# Shaping a nanobody around the loops of an EndoU domain

A tryptophan in a surface loop lay at the heart of the site studied here, on an EndoU domain-containing protein from the Terrabacteria group. The binder was a nanobody. All structures were computed rather than measured, as was each verdict on whether an edit helped, harmed or maintained binding.

Target sequence: MLDKKGMEHILTRHHPNYWDGSVKKTQSFFDSSMSVDDVQSAIGQVMRQNRDTLVQRGSQGMYQIRGNVNGVDYVLGMNRGRVGQFYPESP

Starting nanobody: QLQLVESGGGLVQAGGSLRLSCTASGSTYNSGWFRQGPGKEREFVAVIKSNGGSTYYVDSVKGRFTISRDNAKNTLYLQMNSLKSEDTAVYYCAAIRKGSGTFELYWGKGTRVTVSS

Here is the predicted structure of the unmutated complex.
Amino acid sequence: MLDKKGMEHILTRHHPNYWDGSVKKTQSFFDSSMSVDDVQSAIGQVMRQNRDTLVQRGSQGMYQIRGNVNGVDYVLGMNRGRVGQFYPESP
Amino acid sequence: QLQLVESGGGLVQAGGSLRLSCTASGSTYNSGWFRQGPGKEREFVAVIKSNGGSTYYVDSVKGRFTISRDNAKNTLYLQMNSLKSEDTAVYYCAAIRKGSGTFELYWGKGTRVTVSS
């Protein structure tokens, strides 16, 4: 489940136009041309690429899945059935 | 590669003011100031949107520091008023710009601010 707060968290950490000054040891950013809808679509595509894992794990625990959208690899973090992280994987 | 050069640091008495500048070699997206005090980790100070609109500050500097930018000059500013000894730190400029593959965070080399009592 991706809710409004999860999307805000993703954008303020990883989108160049929404970044709020948060810094991680490894910091990556979406392409600045990606709209909010593009980010949401990329999340959905990564989830579809990992449907078996999502069904098997369900709403239990914390884990990451990976997918490729338009040639870019992404990490999507799940926490008890909710999307909590989404960012491009650094080359 | 984007280059960021800070200036304006120095020695100032408590209660005084300083204005820091950070000149970028090209245009940037959201940009900000960070600082590292003696024996401490680098901490967030302030960030400003690329269009100069929204700003955000760490609580300890609200009301005393003002971040601003001049996009025509590719320059980021930090006006520091009512300085306290705990503001003593090396101040770093940081800015987002597209690198060779992805958007990246670039850092300046820092400018030292010392606040004496």

Numbering is sequential along each chain, and residues belong to the nanobody unless identified as the target's. Initially, target W19 was surrounded by N30, F34, V47, I96 and L105. Nearby, I96 and F103 of the third binding loop, CDR3, covered target P16 and F29, while K98 formed a salt bridge with target D31. Each mutant was built from, and compared with, the best design so far, called the incumbent.

## 1. T102I

T102I was predicted to strengthen binding and became the incumbent. Threonine had made no lasting contact from this CDR3 position, whereas isoleucine rested against target S28, P88, E89 and S90. F103 also gained a backbone hydrogen bond with target F29. The larger, nonpolar side chain probably extended the buried surface and steadied the loop.

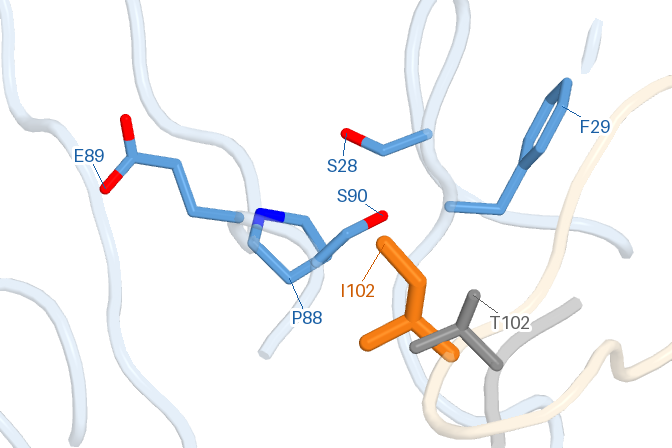
T102I, with the old side chain gray, the new one orange, and target S28, F29, P88, E89 and S90 blue. Only one of the repeated predictions is pictured each time, with dashes for its possible hydrogen bonds; the text counts only contacts that most of the models share.

## 2. F103N

F103N underperformed in silico. Phenylalanine had spanned target P16, F29, D31 and S32, and the mutant could not be placed reliably. A small polar amide was presumably a poor substitute against the target's proline and phenylalanine rings.

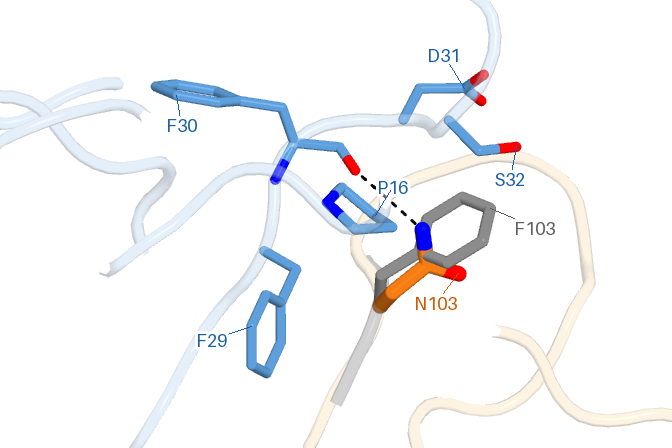
F103N beside target P16, F29, D31 and S32.

## 3. I96L

I96L was predicted to weaken binding greatly. Isoleucine had touched target P16, W19 and F29, and with leucine no dependable binding mode emerged. Since both are nonpolar and equal in size, the position of the branch probably mattered in these surroundings.

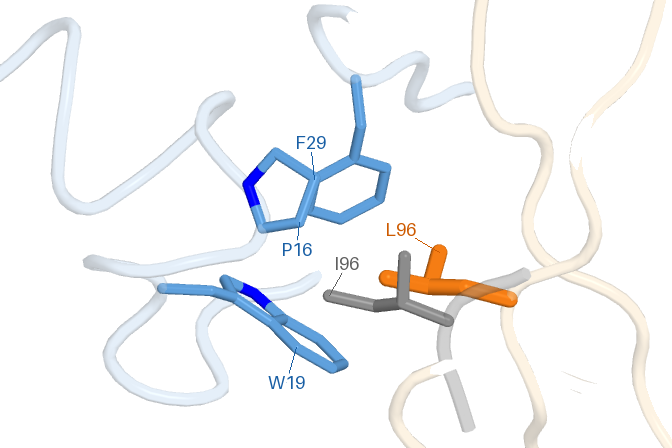
I96L among target P16, W19 and F29.

## 4. K49R, I96L and F103Y

Combining K49R, I96L and F103Y gave a mutant that underperformed badly in silico. K49, at the start of CDR2, had only grazed target N17, while the other two positions covered target P16 and F29. The mutant's placement was uncertain, so the added edits had evidently not compensated for I96L.

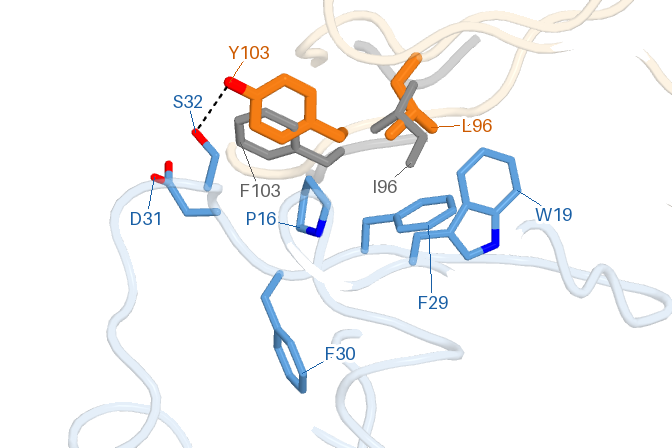
F103Y and I96L with target P16, W19, F29 and S32.

## 5. Y29D, G32N and V47L

Predicted binding fell sharply with Y29D, G32N and V47L. In CDR1, Y29 had leaned on target P16 and hydrogen-bonded to target S32. In the framework, V47 had met target W19 and D20, while G32 had no regular partner. No convincing complex formed, and lost aromatic contact could not be separated from possible crowding.

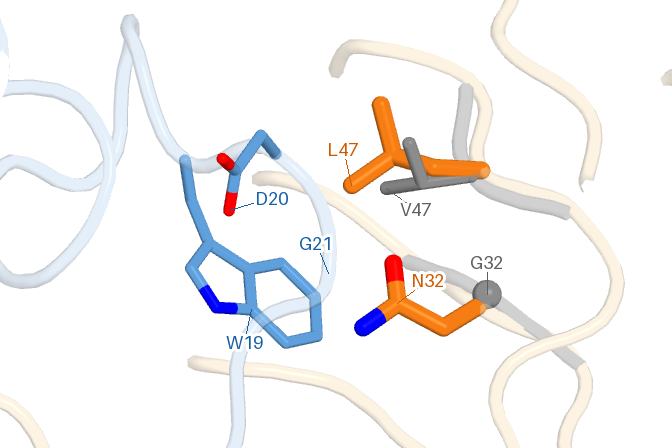
V47L and G32N, overlaid on the incumbent's pose, near target W19, D20 and G21.

## 6. F103D

F103D underperformed by a wide margin in silico. The ring's contacts with target P16, F29, D31 and S32 gave way to an unresolved complex. Aspartate fared worse than asparagine had, plausibly because it brought a negative charge close to nonpolar rings and to target D31.

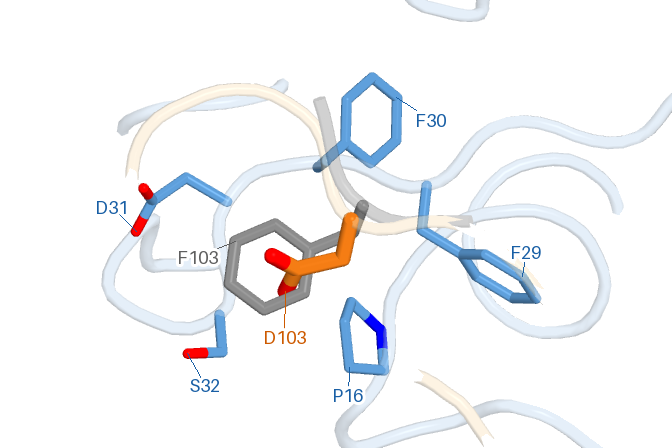
F103D facing target P16, F29, D31 and S32.

## 7. K49R

On its own, K49R was predicted to weaken binding. Where lysine had brushed target N17, arginine hydrogen-bonded to the backbone of target W19, and Y29, N51 and Y56 gained contacts too. However, I96 and F103 both lost target P16, and I102 lost target S28. In this incumbent, the gains apparently cost too much CDR3 packing.

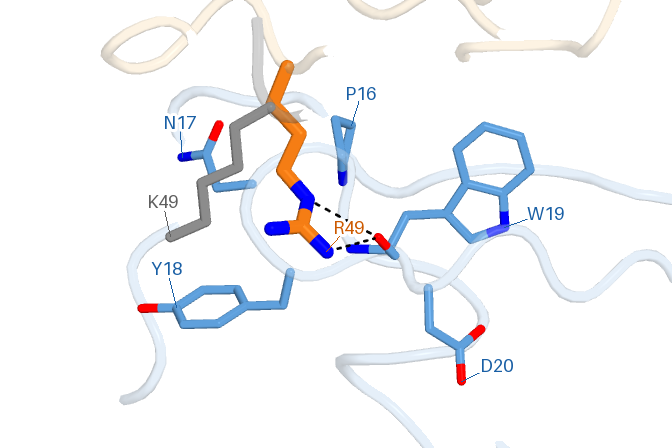
K49R alongside target P16, N17, Y18, W19 and D20.

## 8. K49R, I96L and E104P

The mutant carrying K49R, I96L and E104P underperformed severely in silico. It had no trustworthy placement. E104 had merely skimmed target F29, but proline could have distorted the CDR3 backbone. Its share was unclear, because each of the other edits had already been unfavorable alone.

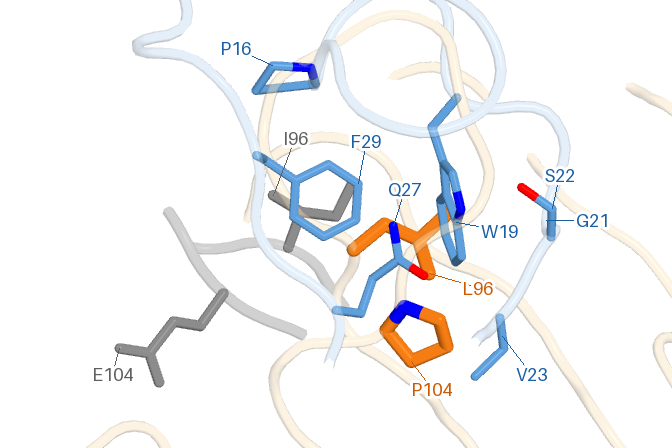
I96L and E104P, superimposed on the incumbent's pose, with target P16, W19, Q27 and F29.

## 9. E104L

A large loss of predicted binding followed E104L. Glutamate's marginal contact with target F29 did not explain why the leucine mutant lacked a well-defined complex.

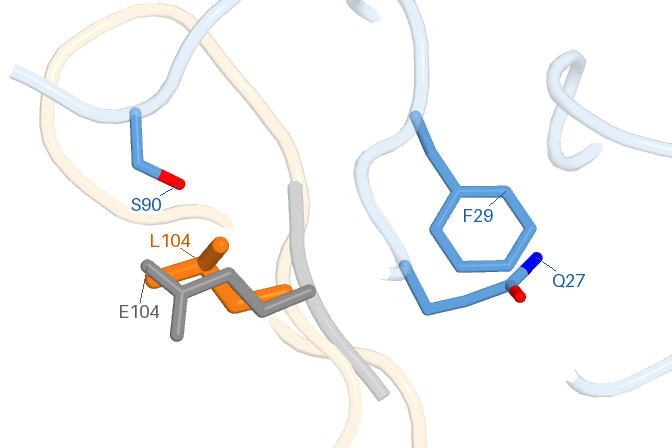
E104L near target Q27, F29 and S90.

## 10. G32N

G32N alone was predicted to weaken binding substantially. Glycine had made no persistent contact, yet the mutant could not be positioned with confidence. This position lay between N30 and F34, so an added side chain may have crowded the space receiving target W19.

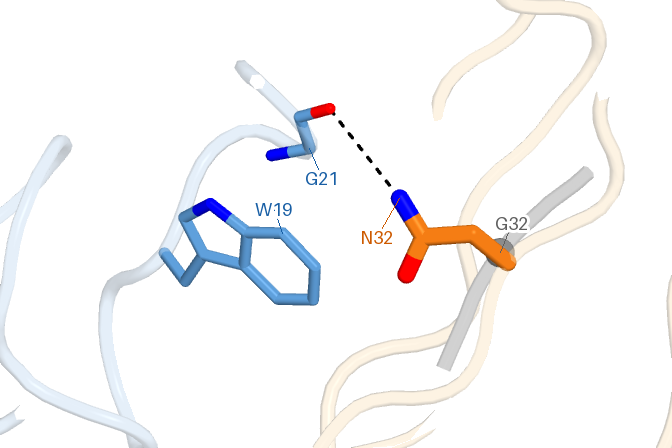
G32N with target W19 and G21.

## 11. N30T, I96L and F103Y

Together, N30T, I96L and F103Y outperformed the incumbent in silico, and all three were carried forward. T30 kept asparagine's hydrogen bond to the backbone of target P16 but lay against target W19 instead of N17. L96 touched target P16 and F29, without isoleucine's contact to target W19. Y103 preserved the ring's interactions and added a hydrogen bond to target S32.

Elsewhere, Y29 switched its hydrogen bond from target S32 to N17, K98 regained its salt bridge with target D31, E104 bonded to target S90, and I102 lost target S28. Threonine may have complemented leucine around the target tryptophan, although this comparison could not apportion the gain.

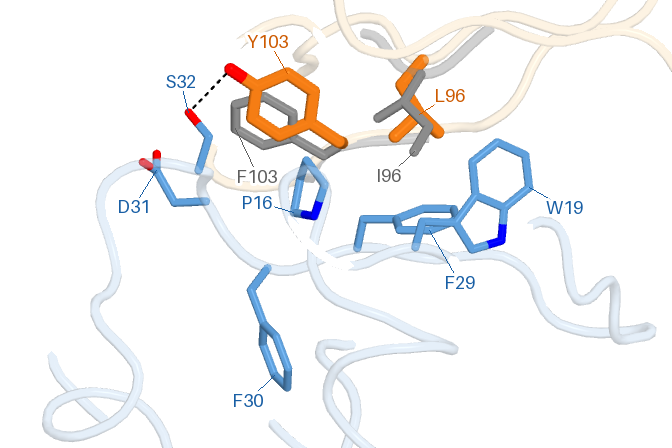
F103Y and I96L amid target P16, W19, F29, D31 and S32.

## 12. K49R

K49R was predicted to strengthen binding greatly in this background and was retained. Lysine had only skirted target N17, Y18 and W19. Arginine lay against target Y18 and hydrogen-bonded to the backbone of target W19, roles suited to its flat, hydrogen-donating guanidinium group. F44 also reached target D20, and the CDR3 losses of mutant 7 did not recur.

This design differed from mutant 4 only by N30T, which showed how heavily the combination depended on threonine.

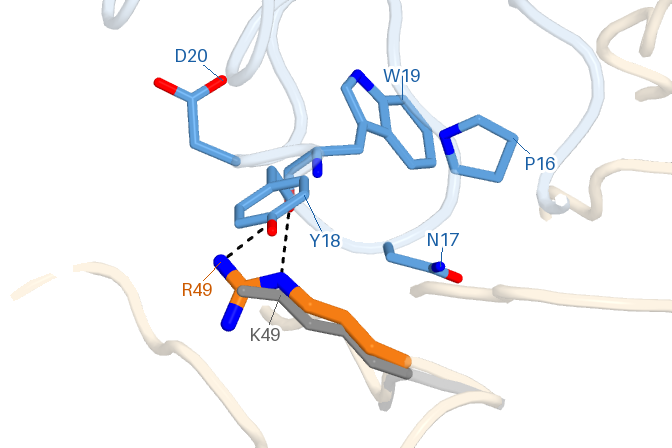
K49R beside target N17, Y18, W19 and D20.

## 13. R49L, L96E and E104L

With R49L, L96E and E104L, predicted binding dropped steeply. No reliable complex remained. The edits removed side chains that had hydrogen-bonded to target W19 and S90, and put a charge where L96 now met target P16, W19 and F29. Burying glutamate was probably costly, though any of the three could have contributed.

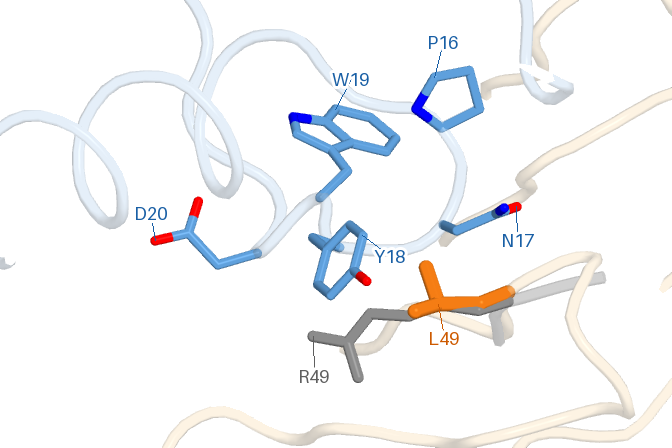
R49L, laid over the incumbent's pose, with target N17, Y18 and W19.

## 14. N51Y, S100L and Y103I

The set of N51Y, S100L and Y103I underperformed heavily in silico. Y51 added a backbone hydrogen bond with target N17 and contact with target Y18, while L100 found no stable partner. I103 still touched target P16 and F29 but lost tyrosine's hydrogen bonds and its reach to target D31 and S32. CDR1 bonds rearranged, and F44 and V47 shed contacts. The missing ring was a plausible cause, but was not tested separately.

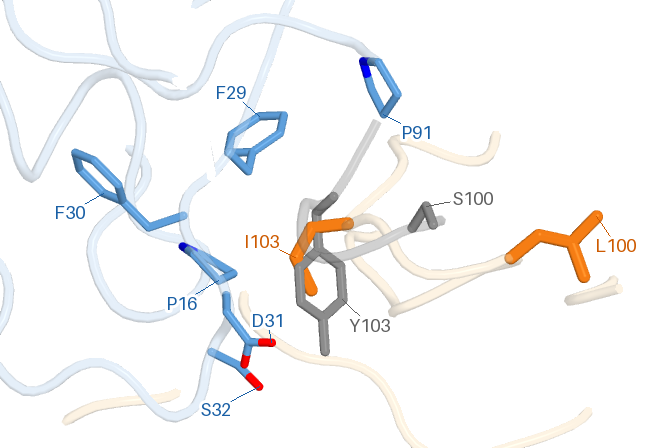
Y103I and S100L with target P16, F29, D31, S32 and P91.

## 15. E104I

E104I left predicted binding about the same, and the incumbent stayed. A hydrogen bond to target S90 became a glancing contact, suggesting that the bond was dispensable. The contacts did not explain why isoleucine was tolerated here when leucine, in an earlier background, was not.

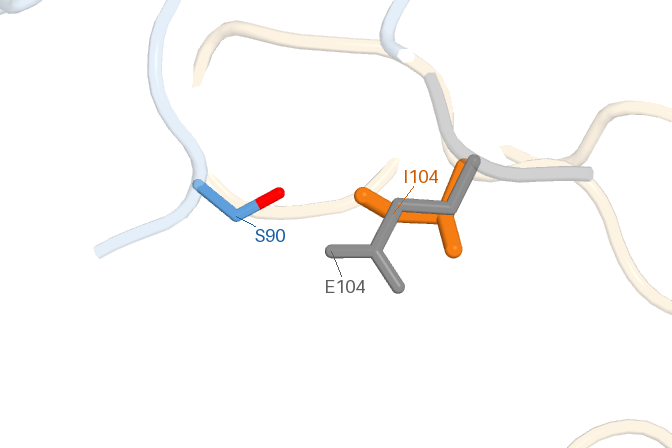
E104I next to target S90.

## 16. L96I, S100R and L105M

L96I, S100R and L105M were jointly predicted to weaken binding. I96 kept target W19 and F29 but lost target P16, and R100, like serine, scarcely reached target P91. M105 retained target W19 while exchanging target Q27 for V23 and F29. R49 gained target N17, and E104 lost its bond to target S90. Poorer coverage of the target's P16 may have mattered, as in mutant 7.

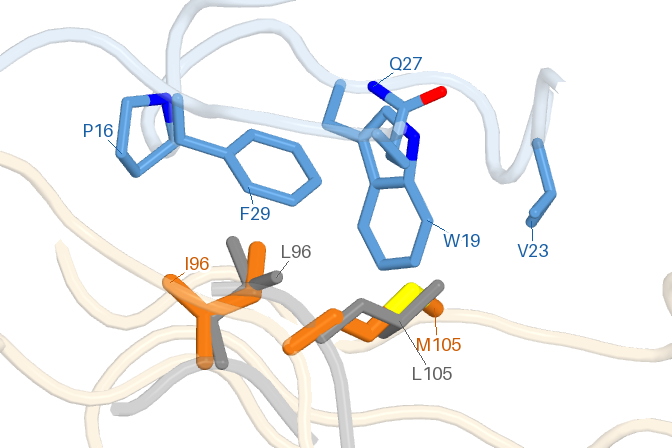
L105M and L96I among target P16, W19, V23, Q27 and F29.

## 17. K98R

K98R roughly matched the incumbent in silico and was not adopted. Both side chains formed the salt bridge with target D31, so positive charge seemed to matter more than the group carrying it.

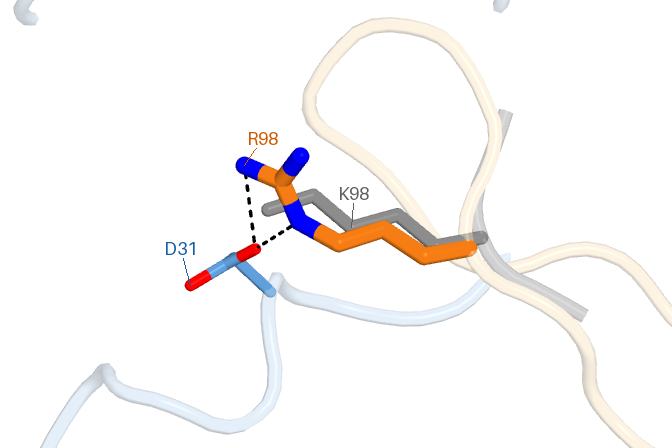
K98R opposite target D31.

## 18. Y103R

Y103R underperformed in silico. Arginine kept the backbone hydrogen bond with target F29 but lost tyrosine's packing and its bond to target S32. Although the G101 backbone gained a bond to target D31, the K98 salt bridge disappeared, as did the contacts of I102 and E104 with target S90. A flexible cation apparently could not seat CDR3 as the ring had.

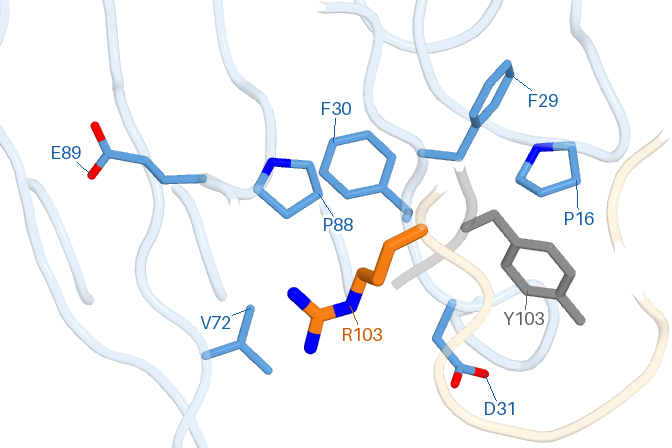
Y103R with target P16, F29, D31, V72, P88 and E89.

## What the target favored

Mutant 12 was the best design overall. It carried N30T, K49R, I96L, T102I and F103Y, far outperformed the starting nanobody in silico, and had a confidently predicted interface.

Final nanobody: QLQLVESGGGLVQAGGSLRLSCTASGSTYTSGWFRQGPGKEREFVAVIRSNGGSTYYVDSVKGRFTISRDNAKNTLYLQMNSLKSEDTAVYYCAALRKGSGIYELYWGKGTRVTVSS

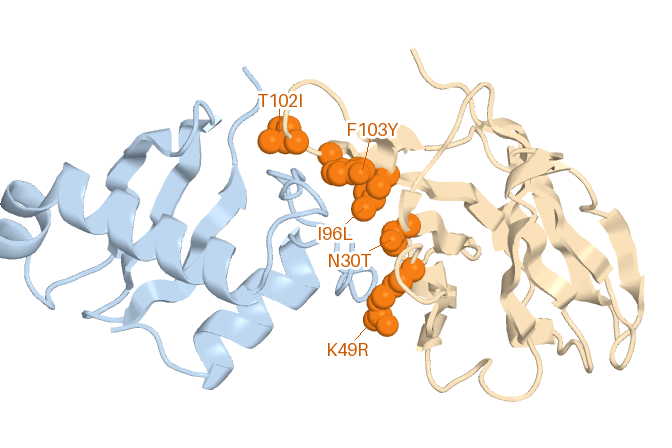
The final complex, with the target pale blue, the nanobody pale orange and side chains that differ from the start as orange spheres.

The predictions favored nonpolar coverage of target P16, W19 and F29. T30, F34, V47, L96 and L105 enclosed the tryptophan, while an aromatic ring at position 103 covered the proline and phenylalanine, and I102 extended the interface to target P88 and S90. Polar anchors bordered this core: a positive side chain at 98 for target D31, and arginine at 49 for target Y18 and the backbone of target W19. Both L96 and R49 were favored only in designs that also held T30 and Y103, so these residues were best treated as a set.

The predictions argued against nonaromatic residues at 103, asparagine in place of G32 and, less directly, a charge at 96. Position 104 called for caution, since similar edits gave different results in different backgrounds. Above all, new peripheral contacts did not improve predicted binding when they came with a loss of central packing.